The target is a HEPN domain-containing protein.

Target sequence: MASQRTCDAVIIAGRMSKANEFFDAAGHLGDEMPNAAGDLYVDAGVAASDVICCLRLGVHSNTGNHAEAAALLKRADSGSERHLNTLLNLKNKAAYTHQHLTSAELKRMTRAAQHLVEAARLALASRG

Starting binder sequence: MTIREGFQELKRLSRPLLRELREVKAAMKAGDASPETRERLRRAQEELNAILADFLARFRRNN

Structure prediction before any mutation:
């Protein structure tokens, strides 16, 4: 099975919608459910990364493997990669420690996901 | 059901539970450690987790 998938307009629109809606869901849950909010921020960031990769490279990661998605994003837009790494690192830390994300950590995730979603939205708007 | 409709449903179902969770946490910070307040916390968390799990099962999958 290929590690990458070619993109079409349906895929791009679906990933952009997922990025927007999961970002909003994470914000809705907020500090009341920090690890769940963090998980949704990761999902939003990965979906946004798929949009950016589709628009810059014509492909996106096909495995659901977040590390492979980050490597591909680095090729598509190296300035965005650090934001995806922030999301993945904080999610991994919470998973390994079995502890809730702190409010400060969740805020860092919010900002990182926001950057990715906005970058994806701008890239999509500017292509046409 | 679209992901936007799914998110709207998530908001509708979770909003009173998130409010309950905020109220319980505020009571605990003010010193309320009663069994009743702890049970309110557990119930609100459990119901929120169930609502979220259903949302994710429907919309996280790649088909």
């Amino acid at each position: 099975m290929a590690s990458q998938r070619t993109c079409d307009a349906v895929i791009i629109a679906g990933r952009m919608s997922k990025a927007n809606e999961f970002f909003d869901a994470a914000g809705h849950l907020g500090d009341e459910m920090p690890n769940a909010a963090g998980d949704l921020y990761v999902d939003a960031g990965v979906a946004a990364s798929d949009v950016i990769c589709c628009l810059r490279l014509g492909v996106h990661s096909n495995t659901g493997n977040h590390a492979e998605a980050a490597a591909l994003l680095k090729r598509a837009d190296s300035g965005s990669e650090r934001h995806l790494n922030t999301l993945l690192n904080l999610k991994n830390k919470a998973a390994y420690t079995h502890q809730h994300l702190t409010s400060a950590e969740l805020k860092r995730m919010t900002r990182a996901a926001q950057h990715l979603v906005e970058a994806a939205r701008l890239a999509l708007a500017s292509r046409g | 059901m679209t992901i936007r409709e799914g998110f709207q449903e998530l908001k509708r179902l979770s909003r009173p539970l998130l409010r309950e969770l905020r109220e319980v946490k505020a009571a605990m910070k003010a010193g309320d450690a009663s069994p009743e307040t702890r049970e309110r916390l557990r119930r609100a968390q459990e119901e929120l987790n169930a609502i979220l799990a259903d949302f994710l099962a429907r919309f996280r999958r790649n088909n």

All structures and changes in binding described here are computed predictions, and none was measured.

## Variant 1: K25I

The edit K25I, in the first helix of the binder, was predicted to impair binding relative to the starting design, which served as the reference. The lysine had formed a salt bridge with target E32 and a hydrogen bond to its backbone. An isoleucine side chain can do neither, which may explain why the variant could not be placed reliably on the target. The edit was dropped.

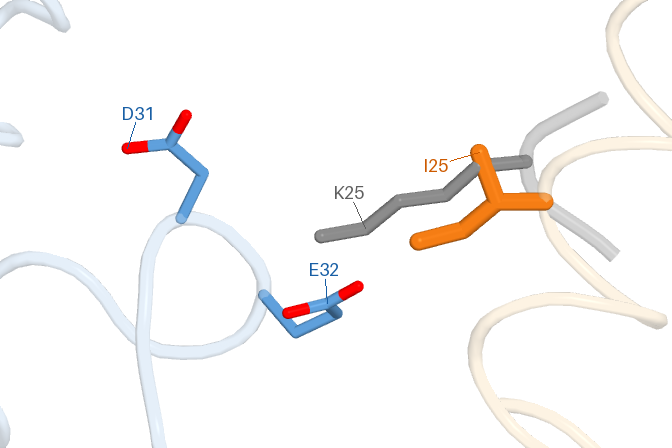
Binder edit K25I is shown with the old side chain in gray, the new one in orange, and target D31 and E32 in blue. The close-ups each come from a single predicted structure, whose polar contacts are dashed; the discussion ignores those that don't recur across predictions.

## Variant 2: F55Y

In the binder's second helix, F55Y was computed to be favorable. The phenylalanine had rested against target F22. Tyrosine kept that contact and also reached target A25, while binder L18 gained a contact with target M33. A slightly longer aromatic side chain probably covered this nonpolar patch more fully. The variant became the reference.

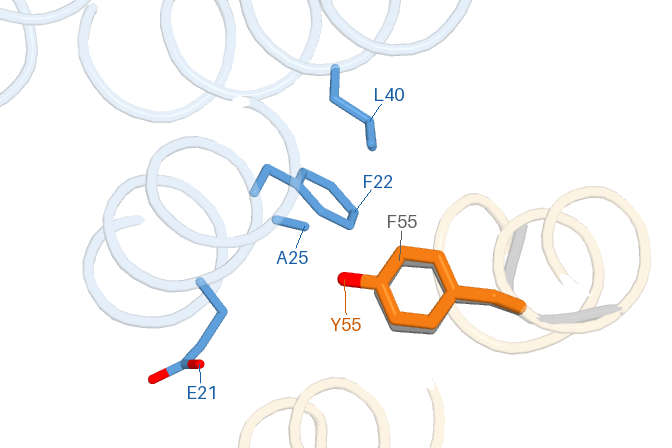
Binder edit F55Y is shown with target E21, F22, A25 and L40.

## Variant 3: R22K

R22K, in the first helix, left predicted binding essentially unchanged. Arginine and lysine both lay against target E32, consistent with either long, positive side chain suiting this acidic neighbor. A new backbone hydrogen bond between binder N63 and target R5 brought no evident benefit, and the reference was retained.

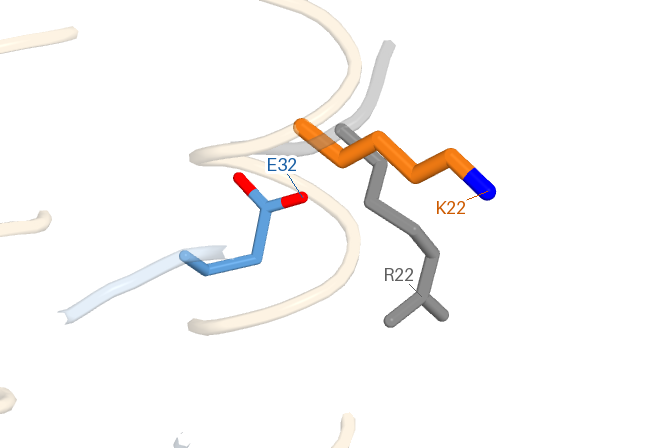
Binder edit R22K is shown beside target E32.

## Variant 4: N63Q

At the binder's C-terminus, N63Q was predicted to be tolerated, without gain. The asparagine had made a hydrogen bond to target R15, whereas glutamine found no lasting partner. Chain ends are often mobile, so that bond may have been worth little. The edit was not kept.

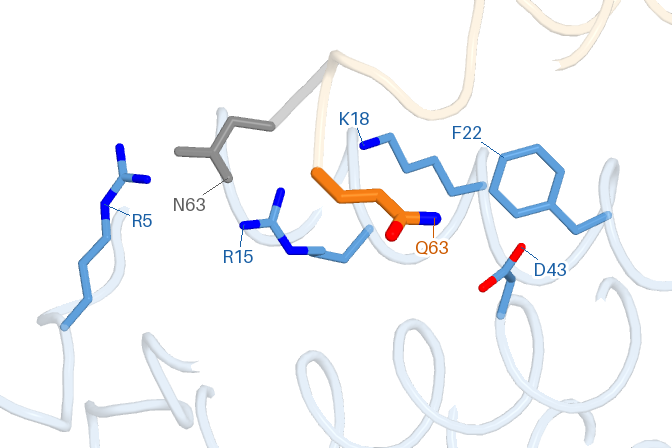
Binder edit N63Q is shown with target R5, R15, K18, F22 and D43.

## Variant 5: F7K, Y55N and R60N

Together, F7K, Y55N and R60N were predicted to be severely damaging. In the reference, binder F7 in the first helix touched target D24, A25 and H28, binder Y55 covered target F22 and A25, and binder R60 in the terminal loop formed a salt bridge with target D43. The variant had no dependable modelled position on the target. Losing aromatic packing and a charge pair at once was a plausible cause, although no single edit could be blamed. All were discarded.

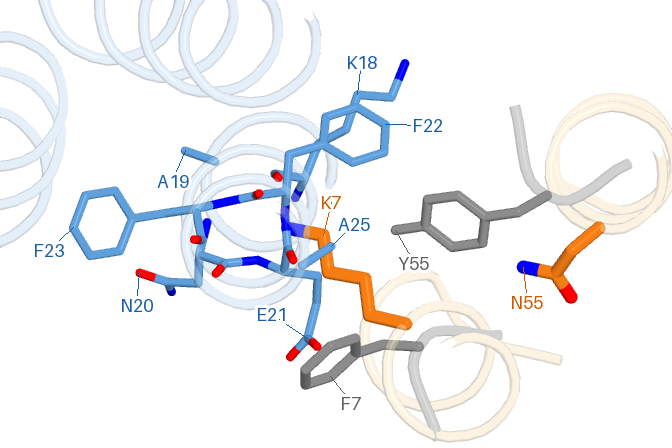
Binder edits F7K and Y55N are superimposed on the earlier design's pose, with target residues including K18, E21, F22 and A25.

## Variant 6: L21Y

The first-helix edit L21Y was computed to be unfavorable. Like leucine, tyrosine lay against target E32, and it added a hydrogen bond to that residue's backbone. However, binder K25 lost its hydrogen bond and salt bridge to the same glutamate, and binder L18 lost contact with target M33. The bulky ring apparently displaced more than it supplied, and the reference stood.

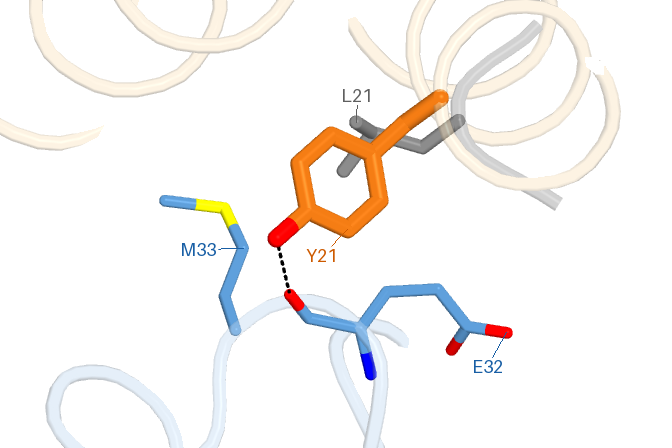
Binder edit L21Y is shown with target E32 and M33.

## Variant 7: F7T

F7T was predicted to improve binding greatly. The phenylalanine had spread across target D24, A25 and H28, while threonine touched only A25. Elsewhere, binder K11 gained a salt bridge with target D24, and binder L18 gained packing against target L29. The ring may have crowded a partly charged surface, so that a smaller residue let the rest of the helix settle. This variant, carrying F55Y and F7T, became the reference.

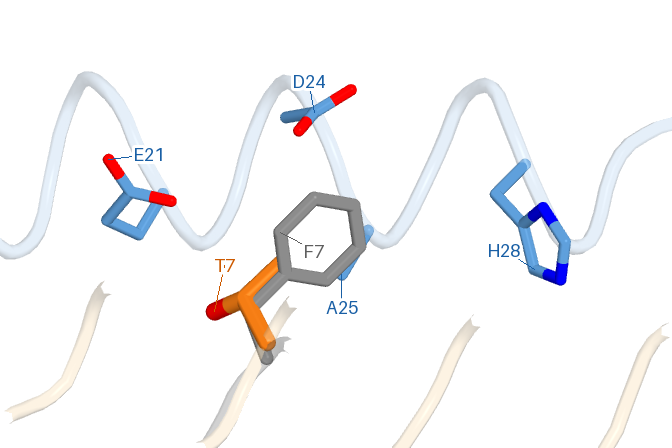
Binder edit F7T is shown with target E21, D24, A25 and H28.

## Variant 8: R4H, Y55V and R60H

Combining R4H, Y55V and R60H was computed to be strongly unfavorable. Near the binder's N-terminus, H4 still leaned on target E21 but offered a hydrogen bond in place of arginine's salt bridge. Binder V55 lost the tyrosine's contacts with target F22 and A25, and binder H60 lost the pairing with target D43.

Although binder T7 gained a hydrogen bond to target E21, binder L18 parted from target M33 and binder R22 lost its salt bridge with target E32. The replacements probably lacked the necessary reach or charge, but their separate costs were unresolved. None was carried forward.

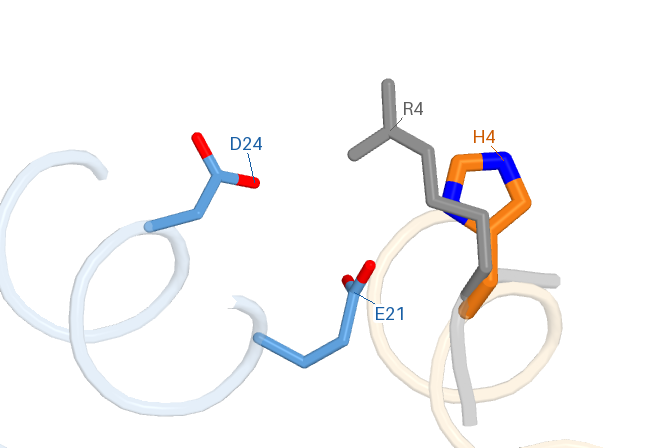
Binder edit R4H is shown with target E21 and D24.

## Variant 9: N49M

The second-helix edit N49M was predicted to be neutral. Both asparagine and methionine only grazed target M33, suggesting that the position was too peripheral for added hydrophobicity to matter. The reference stayed as it was.

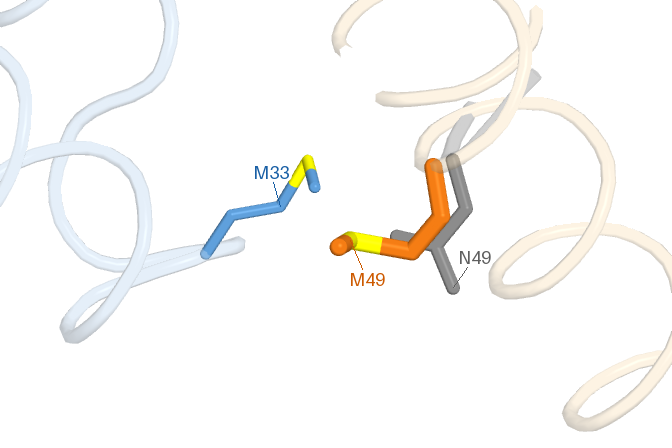
Binder edit N49M is shown beside target M33.

## Variant 10: I3N, T7Y and L18T

The first-helix edits I3N, T7Y and L18T were predicted to impair binding severely. Binder I3 had packed against target K18, E21 and F22, binder T7 against target A25, and binder L18 against target H28, L29, E32 and M33. No trustworthy arrangement of the new complex emerged. The set exchanged hydrophobic side chains for polar ones and returned a large ring to position 7, and any of these changes could have contributed. It was rejected.

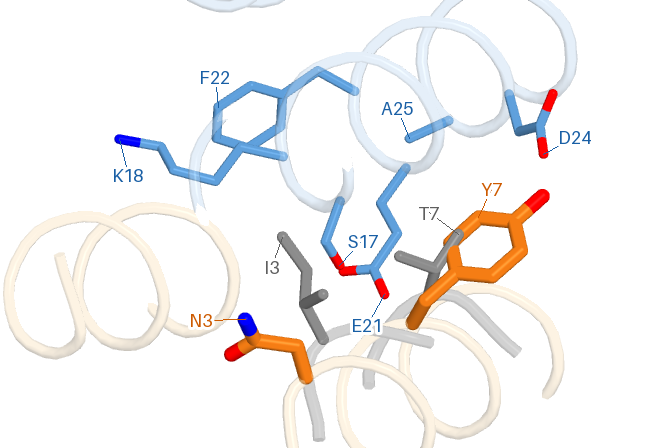
Binder edits T7Y and I3N are shown with target S17, K18, E21, F22, D24 and A25.

## Variant 11: S14K

S14K, midway along the first helix, was predicted to be highly damaging. Serine had formed a hydrogen bond with target H28, and with lysine the binder's placement became uncertain. A long, charged side chain probably could not fit where a small hydroxyl group had met the histidine. Serine was retained.

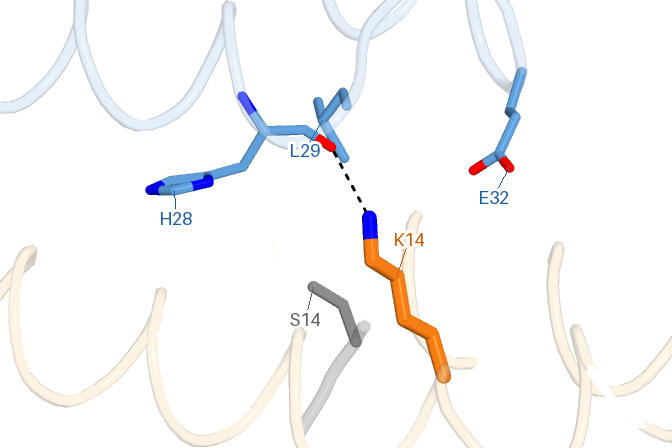
Binder edit S14K is shown with target H28, L29 and E32.

## Variant 12: S14T, L21I and R61P

As a group, S14T, L21I and R61P were predicted to be advantageous. Binder T14 preserved the hydrogen bond to target H28, and binder I21 preserved the packing against target E32. In the terminal loop, R61 had only brushed target K18, whereas P61 made a backbone hydrogen bond to it. Binder N62 and the backbone of binder R60 also gained hydrogen bonds to that lysine, and N62 settled against target R15.

In exchange, binder L18 and Y55 lost contact with target M33 and A25, respectively, and binder K25 lost its salt bridge with target E32. Proline restricts the backbone and may have steadied the loop, but its effect was not isolated. All three edits entered the new reference.

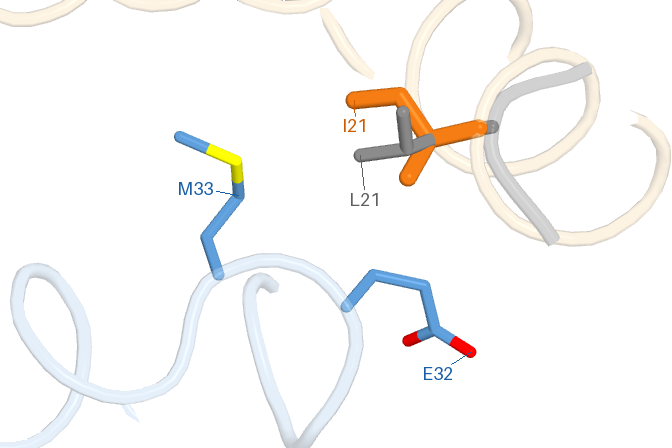
Binder edit L21I is shown with target E32 and M33.

## Variant 13: I3M

I3M made no appreciable difference to predicted binding. Methionine covered target K18, E21 and F22 as isoleucine had, while binder T7 traded its packing against target A25 for a hydrogen bond to target E21. The site appeared to accept another nonpolar side chain of similar size. The reference kept isoleucine.

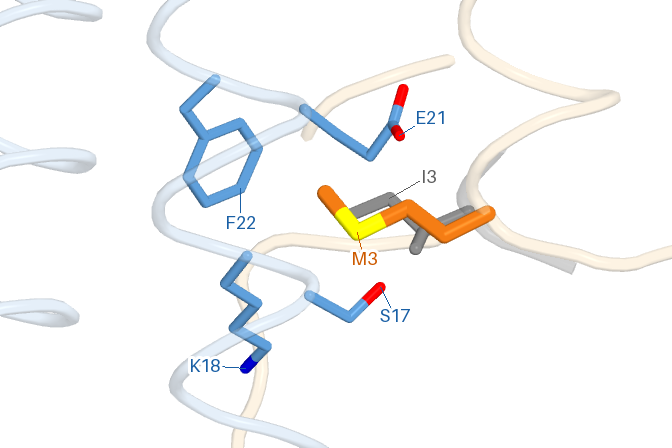
Binder edit I3M is shown with target S17, K18, E21 and F22.

## Variant 14: A27L, L48A and N62D

The combination of A27L, L48A and N62D was computed to be neutral. Binder position 27, in the first helix, had no persistent target contact before or after. In the second helix, A48 still touched target M33, as leucine had. Binder D62 only skimmed target R15 and K18, giving up the asparagine's packing and hydrogen bond. Meanwhile, binder L18 gained contact with target E32 and M33, and binder Y55 with target A25. Gains and losses may have cancelled, and the edits were not adopted.

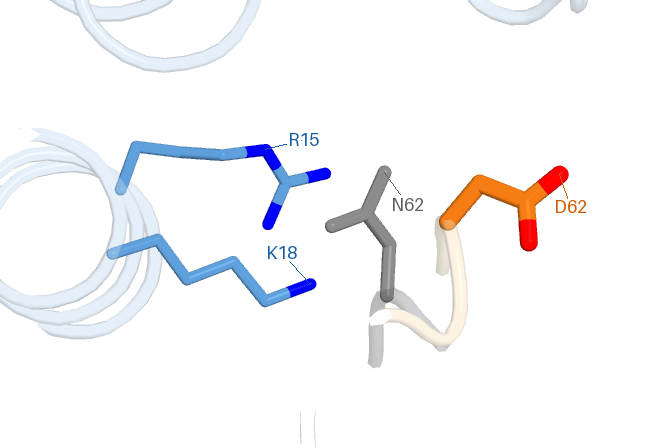
Binder edit N62D is shown with target R15 and K18.

## Variant 15: T7R

T7R was predicted to impair binding. Arginine gave up threonine's contact with target A25 but packed against target E21 and D24 and formed salt bridges with them. Binder L18 also gained contact with target E32. The contacts alone did not explain the result, although a preference for a small residue would fit every variant at position 7. Threonine remained.

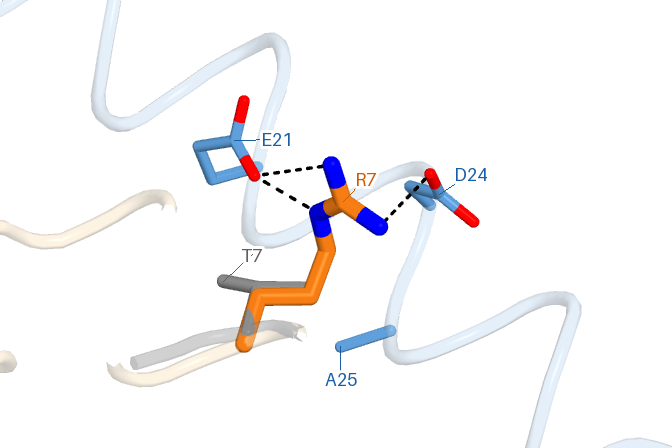
Binder edit T7R is shown with target E21, D24 and A25.

## Variant 16: I3W, R15T and K25N

The variant carrying I3W, R15T and K25N, all in the first helix, was computed to be unfavorable. Tryptophan kept contact with target K18 and E21 but exchanged target F22 for S17. Binder position 15 scarcely reached target H28 in either form, and binder N25 lost the lysine's hydrogen bond to the backbone of target E32.

Binder T7 shifted from target A25 to E21, and binder R60 and P61 lost their backbone hydrogen bonds to target K18. The large ring may have disturbed the loop, and asparagine may have been too short, but these effects could not be separated. The reference was unchanged.

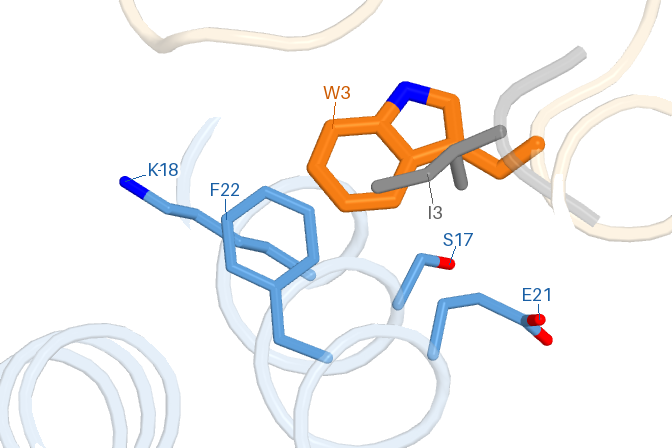
Binder edit I3W is shown with target S17, K18, E21 and F22.

## Variant 17: I3L

I3L was predicted to be tolerated, with no net advantage. Leucine touched target S17, K18 and E21 but lacked isoleucine's contact with target F22. Binder L18 gained contact with target E32, and binder T7 lost contact with target A25. As with methionine, moderate size and nonpolar character seemed more important than exact shape. The edit was not kept.

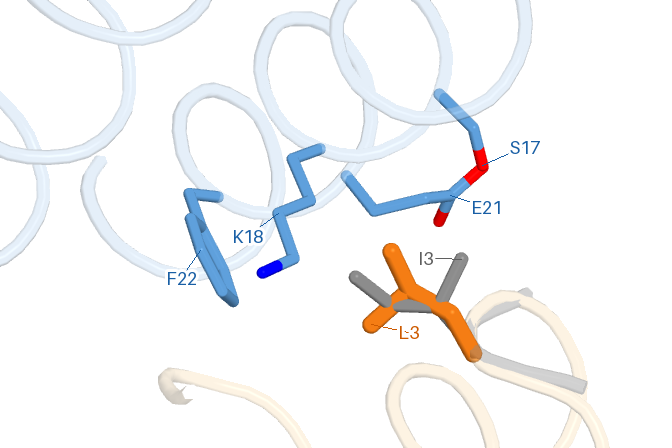
Binder edit I3L is shown with target S17, K18, E21 and F22.

## The final design and the target's preferences

The best design was variant 12, which carried F7T, S14T, L21I, F55Y and R61P. It was predicted to bind far better than the starting design, and its interface was modelled with confidence.

Final binder sequence: MTIREGTQELKRLTRPLLREIREVKAAMKAGDASPETRERLRRAQEELNAILADYLARFRPNN

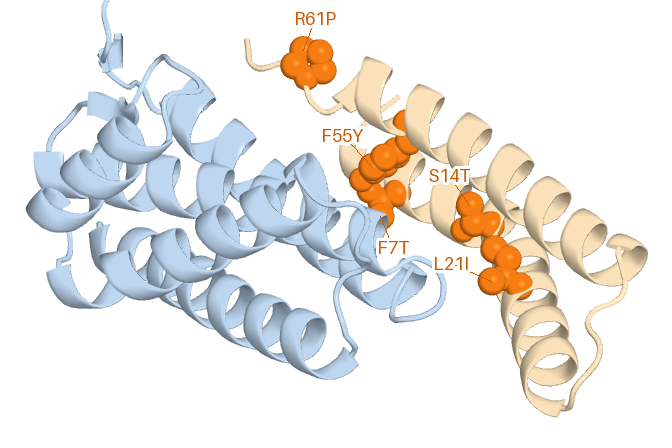
The final complex is shown with the target in pale blue, the binder in pale orange, and side chains that differ from the start as orange spheres.

Along the binder's first helix, the predictions favored a medium-sized nonpolar residue at position 3, beside target K18, E21 and F22, and a small residue such as threonine at position 7, over target A25. They also favored a short, hydroxyl-bearing side chain at position 14 for target H28, and an aliphatic residue at 21 with lysine at 25 for target E32. In the second helix, tyrosine was preferred at position 55, against target F22.

Other parts of the modelled interface were not tested individually. Binder L18, L52 and F59 supplied nonpolar contacts around target L29 and F22. Binder R4, K11 and R60 set positive side chains against target E21, D24 and D43, and the proline-containing loop offered its backbone to target K18.

The predictions disfavored large side chains at binder positions 7 and 14, tyrosine at 21, the loss of lysine at 25, and combinations that stripped away hydrophobic packing or charge pairs at several interface positions. Overall, they favored side chains sized to fit their sites and to leave neighboring contacts in place, even over those that made additional bonds of their own.